The surface this binder came to cover had two parts: a few strands with their adjoining loops, and a helix lying alongside. Glutamates were scattered across both, with small and hydrophobic residues between them. It belonged to a HicB family antitoxin from a type II toxin-antitoxin system of Nitrososphaerota, and the sequence may be just one domain of that protein.

The target sequence was: MAEKRKFTIRIQKAPEGGYSGQCLELPGAISEGETIKELKKNMTEAIELVLESLEEDAKKYKKMVIEIPN

The binder was a nanobody, numbered here sequentially along its chain, and it began as: QVQLQESGGGLVQAGDSLRLSCAASGRTFSDYRMGWFRQAPGKEREFVAASFVGAYYADSVKGRFTISRNNAKNTVYLQMNSLKPEDTAVYYCVAVNRKRGYAAGLPRAYDYWGQGTQVTVSS

This is the structural model for those sequences.
Amino acid sequence: MAEKRKFTIRIQKAPEGGYSGQCLELPGAISEGETIKELKKNMTEAIELVLESLEEDAKKYKKMVIEIPN
Amino acid sequence: QVQLQESGGGLVQAGDSLRLSCAASGRTFSDYRMGWFRQAPGKEREFVAASFVGAYYADSVKGRFTISRNNAKNTVYLQMNSLKPEDTAVYYCVAVNRKRGYAAGLPRAYDYWGQGTQVTVSS
Repeated sequence: MAEKRKFTIRIQKAPEGGYSGQCLELPGAISEGETIKELKKNMTEAIELVLESLEEDAKKYKKMVIEIPN
Repeated sequence: QVQLQESGGGLVQAGDSLRLSCAASGRTFSDYRMGWFRQAPGKEREFVAASFVGAYYADSVKGRFTISRNNAKNTVYLQMNSLKPEDTAVYYCVAVNRKRGYAAGLPRAYDYWGQGTQVTVSS
């Protein structure tokens, strides 16, 4: 069964106001927002862009899905 | 429109330091997010550093490079210490004029690219 995919964001608050975040699982997913709500939206978009870039790179290779048993 | 002008590249010895500068010109500076990418011969463009709310670095340069910013001048700097031959590359200043989400580690997040400045580190 598919589970929703989860991502972890390290958040920094700027002295000038606003927030930035970096996805721990996808280090290239770095973004910002004026509020935590805005940061969450922007980080979601950043993660999607990084995943898309990784998928484009993966098109160069054969792929296999492996499930790891409990 | 935005123009980016890099300066400060050159030929140095391993262990030396260099400071790169990049000035953004135009009338839309208030929301710029700026950073640096580099490209070594035969390789893809690689994220180096980004300066926006905070500073972010590629693992390969962390602790050696420091990005800083002068908001009044719309200028970003890259202080490169303890340079290694593997730091040899064309360094590109990058910018995007947006506050919404983007992936700062991806080249396509940036609308504006400088011409590049060559940094060569000899052993």

Every structure and outcome I describe came from a model, and experiments might tell a different story. Each candidate was made by swapping binder residues in the best design so far, which I will call the template. At the outset, the model could not place the nanobody on the target with confidence.

We began in the binder's CDR3 loop. Under Tyr102Lys + Arg108Lys, predicted affinity stayed about where it was. One swap traded an aromatic ring for a positive charge and the other kept a charge, but the binder still had no reliable placement.

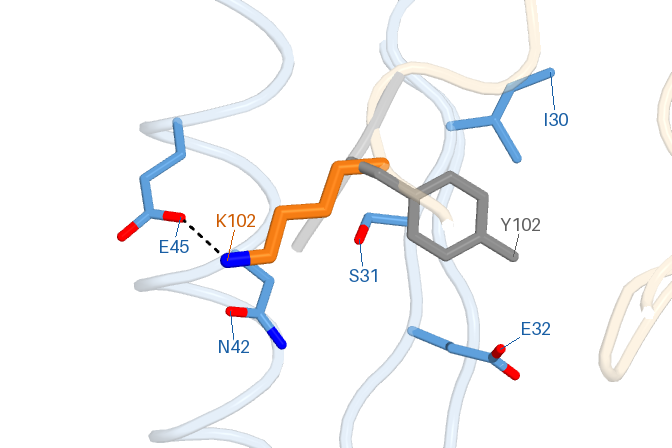
Tyr102Lys near target Ile30, Glu32 and Glu45, with the old side chain gray, the new one orange and target residues blue, as in the other close-ups. Here and below, any dashes link polar atoms that lie close in one sampled model; a bond that most other predictions lack is treated as absent in the text.

The Lys99Pro + Arg100Tyr variant's engagement with the target likely remained steady. This removed two positive charges from CDR3 and constrained its backbone with a proline, without yielding contacts we could trust.

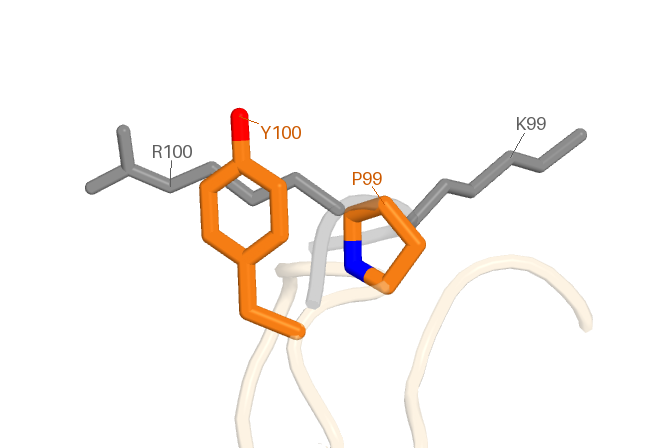
Lys99Pro + Arg100Tyr, with the old binder laid onto the new pose and no target residue close enough to draw.

With Lys99Tyr present, the binder's modelled hold was essentially unchanged. An aromatic ring in place of the flexible lysine was not enough to settle it on the target.

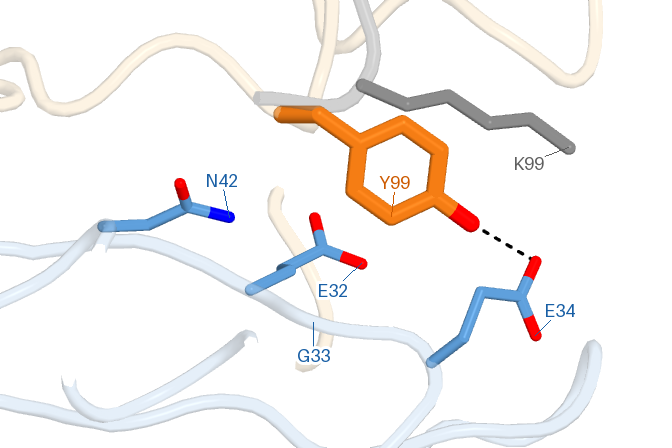
Lys99Tyr near target Glu32, Gly33, Glu34 and Asn42.

Next came Gly105Tyr, probably indistinguishable from the template in predicted binding. It added a large side chain to CDR3 where there had been none, yet the pose stayed uncertain.

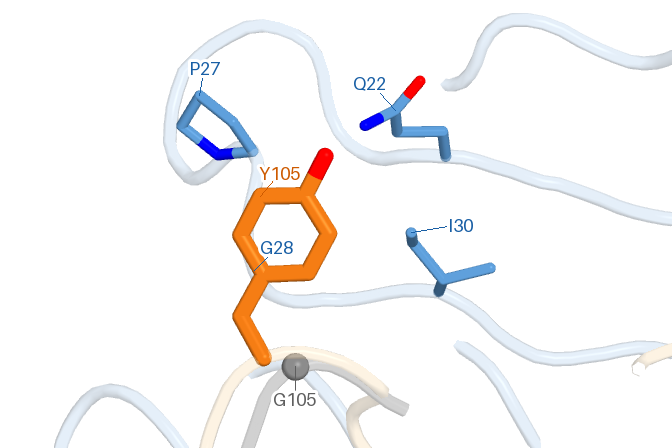
Gly105Tyr near target Gln22, Pro27, Gly28 and Ile30.

The binder was then changed by Arg108Thr, with no net effect on computed binding. A long, charged side chain became short and neutral, and neither had an identifiable partner.

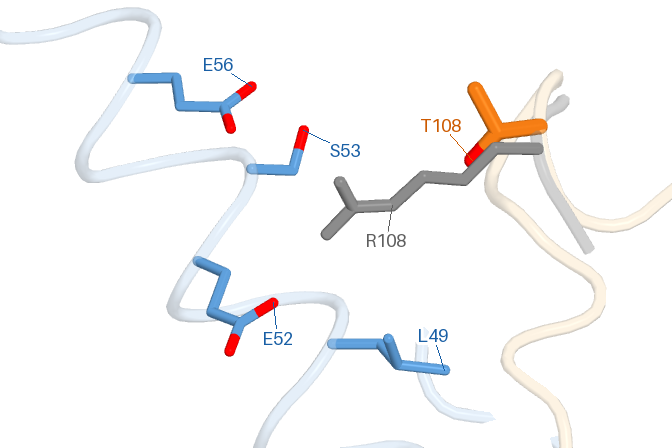
Arg108Thr near target Leu49, Glu52, Ser53 and Glu56.

Here is what Gly105Ser did: it kept predicted affinity roughly level. A small hydroxyl did no more to anchor the loop than tyrosine had.

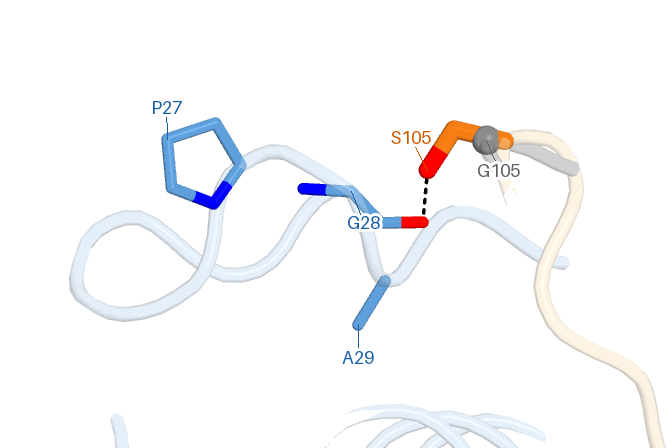
Gly105Ser near target Pro27, Gly28 and Ala29.

Under Arg108Trp, modelled affinity did not appreciably move. Tryptophan offered a broad surface for burial, but no dependable docking arrangement emerged to use it.

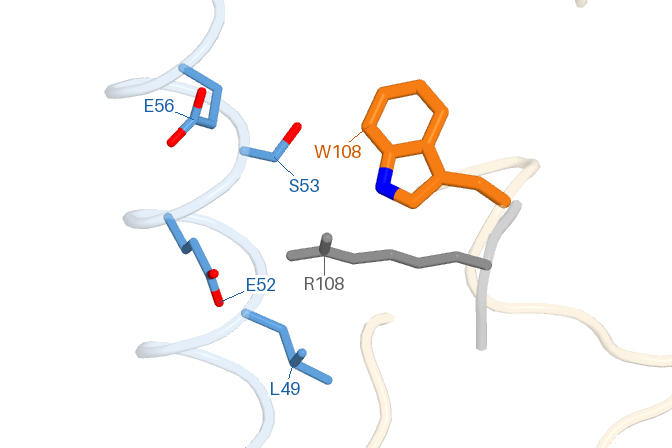
Arg108Trp near target Leu49, Glu52, Ser53 and Glu56.

The Lys99Arg variant's computed engagement likely stayed the same. The charge was kept and spread over a guanidinium group, and the binding site remained unresolved.

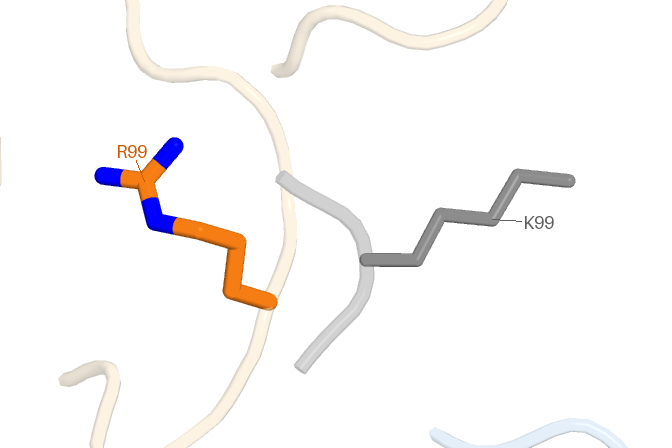
Lys99Arg, with the old binder laid onto the new pose and no target residue within drawing range.

With Arg100Tyr alone, the predicted grip held much as before. As when it was paired with proline, this swap left the binder without a convincing position.

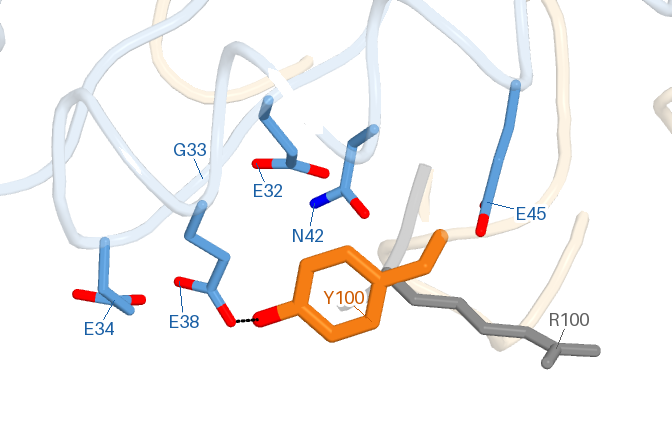
Arg100Tyr near target Glu32, Glu34, Glu38 and Glu45.

Then came Tyr56Asp + Arg108Tyr, in CDR2 and CDR3, predicted to be looser than the template. Together they made the binder more negative, which might be unwelcome near so many glutamates. But neither design had a trustworthy pose to explain the drop, and neither swap was tested alone.

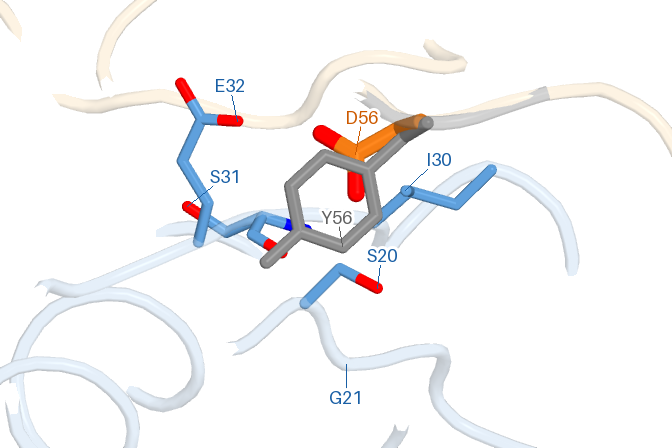
Tyr56Asp near target Ser20, Ile30 and Glu32, with the old binder laid onto the new pose.

The binder was changed by Gly101Leu, and no net change in predicted binding followed. The extra hydrophobic bulk in CDR3 produced no reliable contacts, so the starting sequence was still our template.

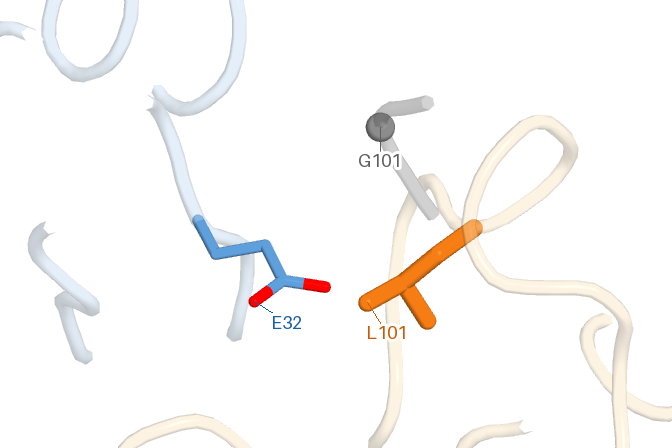
Gly101Leu near target Glu32, with the old binder laid onto the new pose.

Here is what Lys99Tyr + Tyr102Ile did: it raised predicted affinity. The binder now took up a defined pose. Its Tyr99 lay against target Glu32, Gly33 and Glu34, with a hydrogen bond involving backbone to Asn42. Its Ile102 rested against target Ile30, and the backbones of those two residues were hydrogen-bonded, as happens when a loop pairs with a strand edge.

Isoleucine is branched at its beta carbon and favors an extended backbone, so it plausibly suited that pairing. Remember that Lys99Tyr had done nothing alone. The gain therefore seemed to need Ile102, although we could not say whether Ile102 would have sufficed. Both swaps went into the new template.

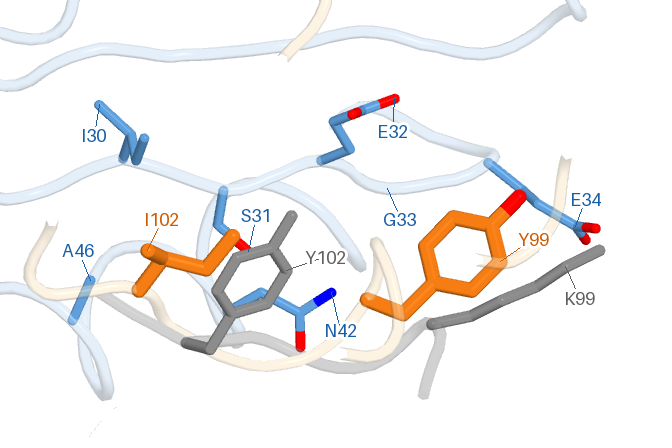
Lys99Tyr + Tyr102Ile near target Ile30, Glu32, Gly33, Glu34 and Asn42.

Under Phe52Asn, predicted affinity moved downward. In the template, this CDR2 phenylalanine leaned on target Ile30, and with asparagine the whole pose became uncertain. A small polar amide was presumably a poor substitute for a ring covering that hydrophobic side chain. We kept phenylalanine.

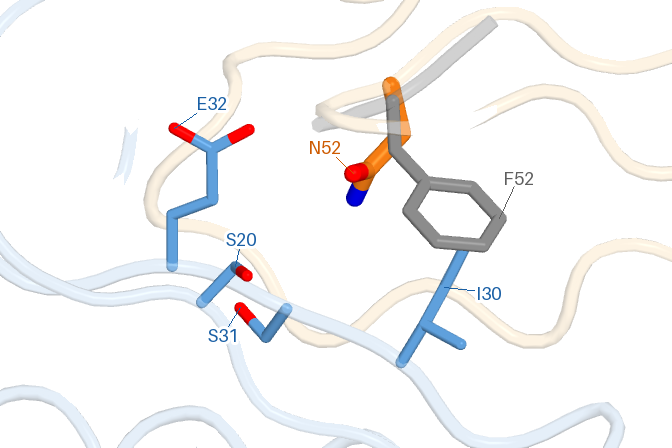
Phe52Asn near target Ser20, Ile30, Ser31 and Glu32.

The Gly101Ser variant's modelled engagement likely faded. The binder's Gly101 had made a hydrogen bond involving backbone to Glu45 on the target helix, and serine left no dependable pose. Perhaps the docked loop needed glycine's freedom to bend, or had no room for a side chain. Leucine had been neutral here, but at a stage when there was no pose to lose. Glycine stayed.

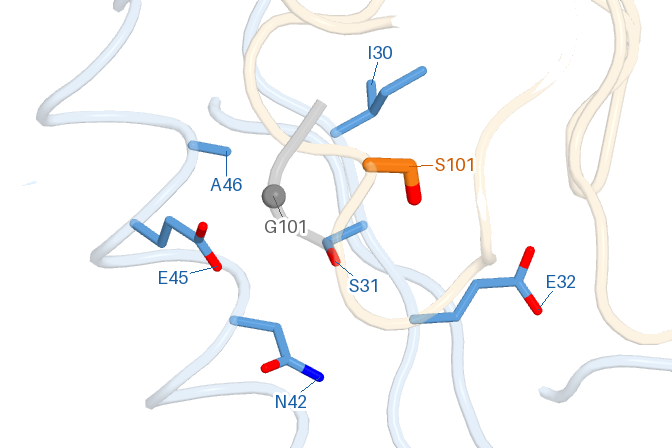
Gly101Ser laid onto the earlier design's pose, near target Ser31, Asn42, Glu45 and Ala46.

With Val53Ile present, the predicted hold loosened. This CDR2 valine had nestled against Ala14, Ser20 and Glu32 on the target strands. Isoleucine added only one carbon, yet the model could no longer place the binder securely, which suggested a snug site with little spare room. The template was unchanged.

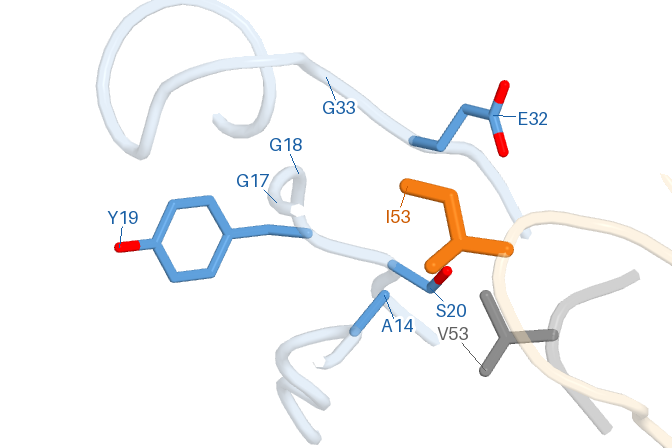
Val53Ile near target Ala14, Ser20 and Glu32.

Next came Leu106Trp, probably tighter than the template by the model's reckoning. The CDR3 leucine had touched Leu49 and Ser53 on the target helix. Tryptophan lay along Val50, Ser53 and Leu54 and made a hydrogen bond to Asp57. Its indole combines a broad nonpolar face with a hydrogen-bond donor, which seemed to suit a hydrophobic stretch ending in an acid. Elsewhere, binder Arg98 gained a salt bridge to target Glu16, so the benefit may not have been purely local. Trp106 was carried forward.

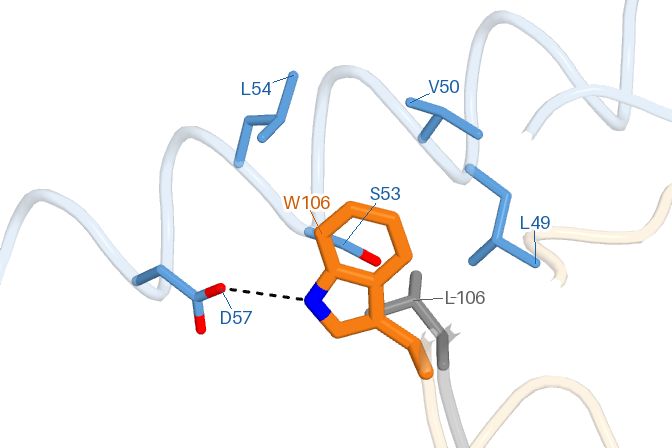
Leu106Trp near target Leu49, Val50, Ser53, Leu54 and Asp57.

The binder was changed by Ala104Val, and what followed was an enhancement of predicted binding. The CDR3 alanine had already sat against target Gly28, with a hydrogen bond between their backbones. Valine kept both interactions and also reached target Ile30, while binder Ile102 regained its own packing against Ile30. The two extra methyl groups probably filled out a hydrophobic cluster without disturbing the backbone pairing. Val104 joined the template.

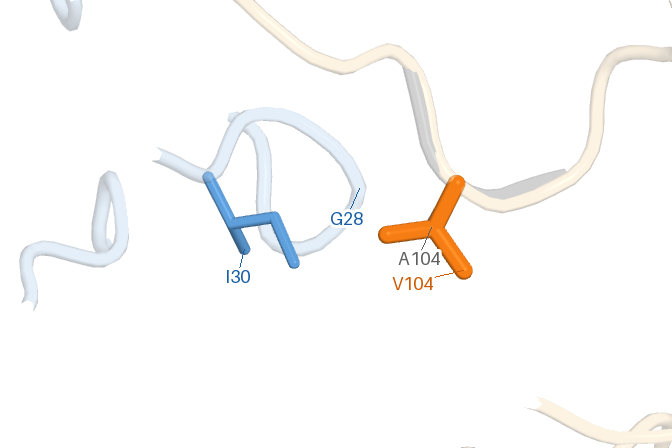
Ala104Val near target Gly28 and Ile30.

Here is what Gly105Tyr did on this template: it raised computed affinity. The glycine had made no lasting contact, whereas tyrosine settled against target Gly28. Having no side chain, a target glycine leaves backbone exposed for a ring to cover. The same swap had been neutral in the starting sequence, so it apparently helped only once the surrounding loop was docked. It too was kept.

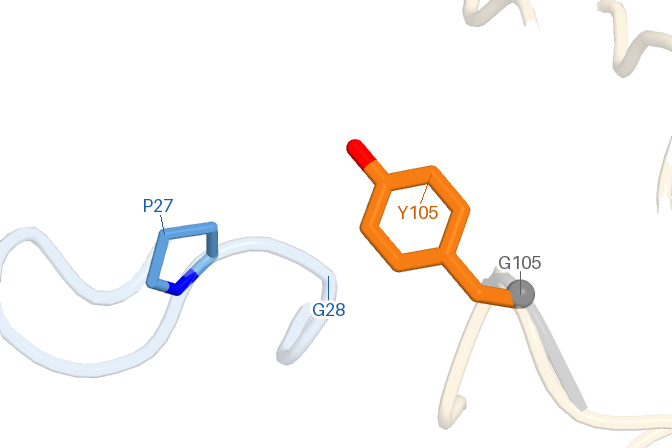
Gly105Tyr near target Pro27 and Gly28.

That gave us the best design overall, Lys99Tyr + Tyr102Ile + Ala104Val + Gly105Tyr + Leu106Trp, with every swap in CDR3. Its predicted binding was far better than at the start, and its interface was modelled with confidence.

Its sequence was: QVQLQESGGGLVQAGDSLRLSCAASGRTFSDYRMGWFRQAPGKEREFVAASFVGAYYADSVKGRFTISRNNAKNTVYLQMNSLKPEDTAVYYCVAVNRYRGIAVYWPRAYDYWGQGTQVTVSS

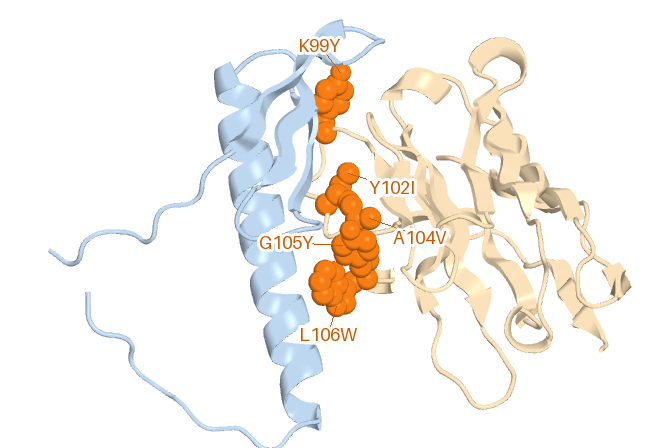
The whole final complex, with the target pale blue, the binder pale orange and side chains that differ from the start shown as orange spheres.

So what did this target want? The predictions favored a CDR3 that ran along its strand edge, with backbone hydrogen bonds from binder Arg98, Ile102 and Val104 to target Glu32, Ile30 and Gly28. Target Ile30 was the hydrophobic hub, covered by branched aliphatic side chains at binder positions 102 and 104 and by the rings of Phe52 and Tyr56, the latter also hydrogen-bonding to target Gln22. Tyrosines at binder positions 99 and 105 lay over the glycine-containing patches on either side. Against the helix, the model favored tryptophan at 106, while binder Ala103 touched target Leu49 and Val50.

Around this core, the charges were complementary. Binder Arg33 and Arg98 paired with target Glu16 and Glu32, Arg69 with Glu16, and Arg108 with Glu52, while binder Glu44 met target Lys60. None of these bridges was tested on its own in a docked design.

The predictions argued against a small polar residue at binder position 52, extra bulk beyond valine at 53, replacing Gly101 in the docked loop, and the pairing of Asp56 with Tyr108. They favored seating the loop first and then enlarging side chains where there was target surface to cover, including swaps that had seemed to do nothing before the loop was in place.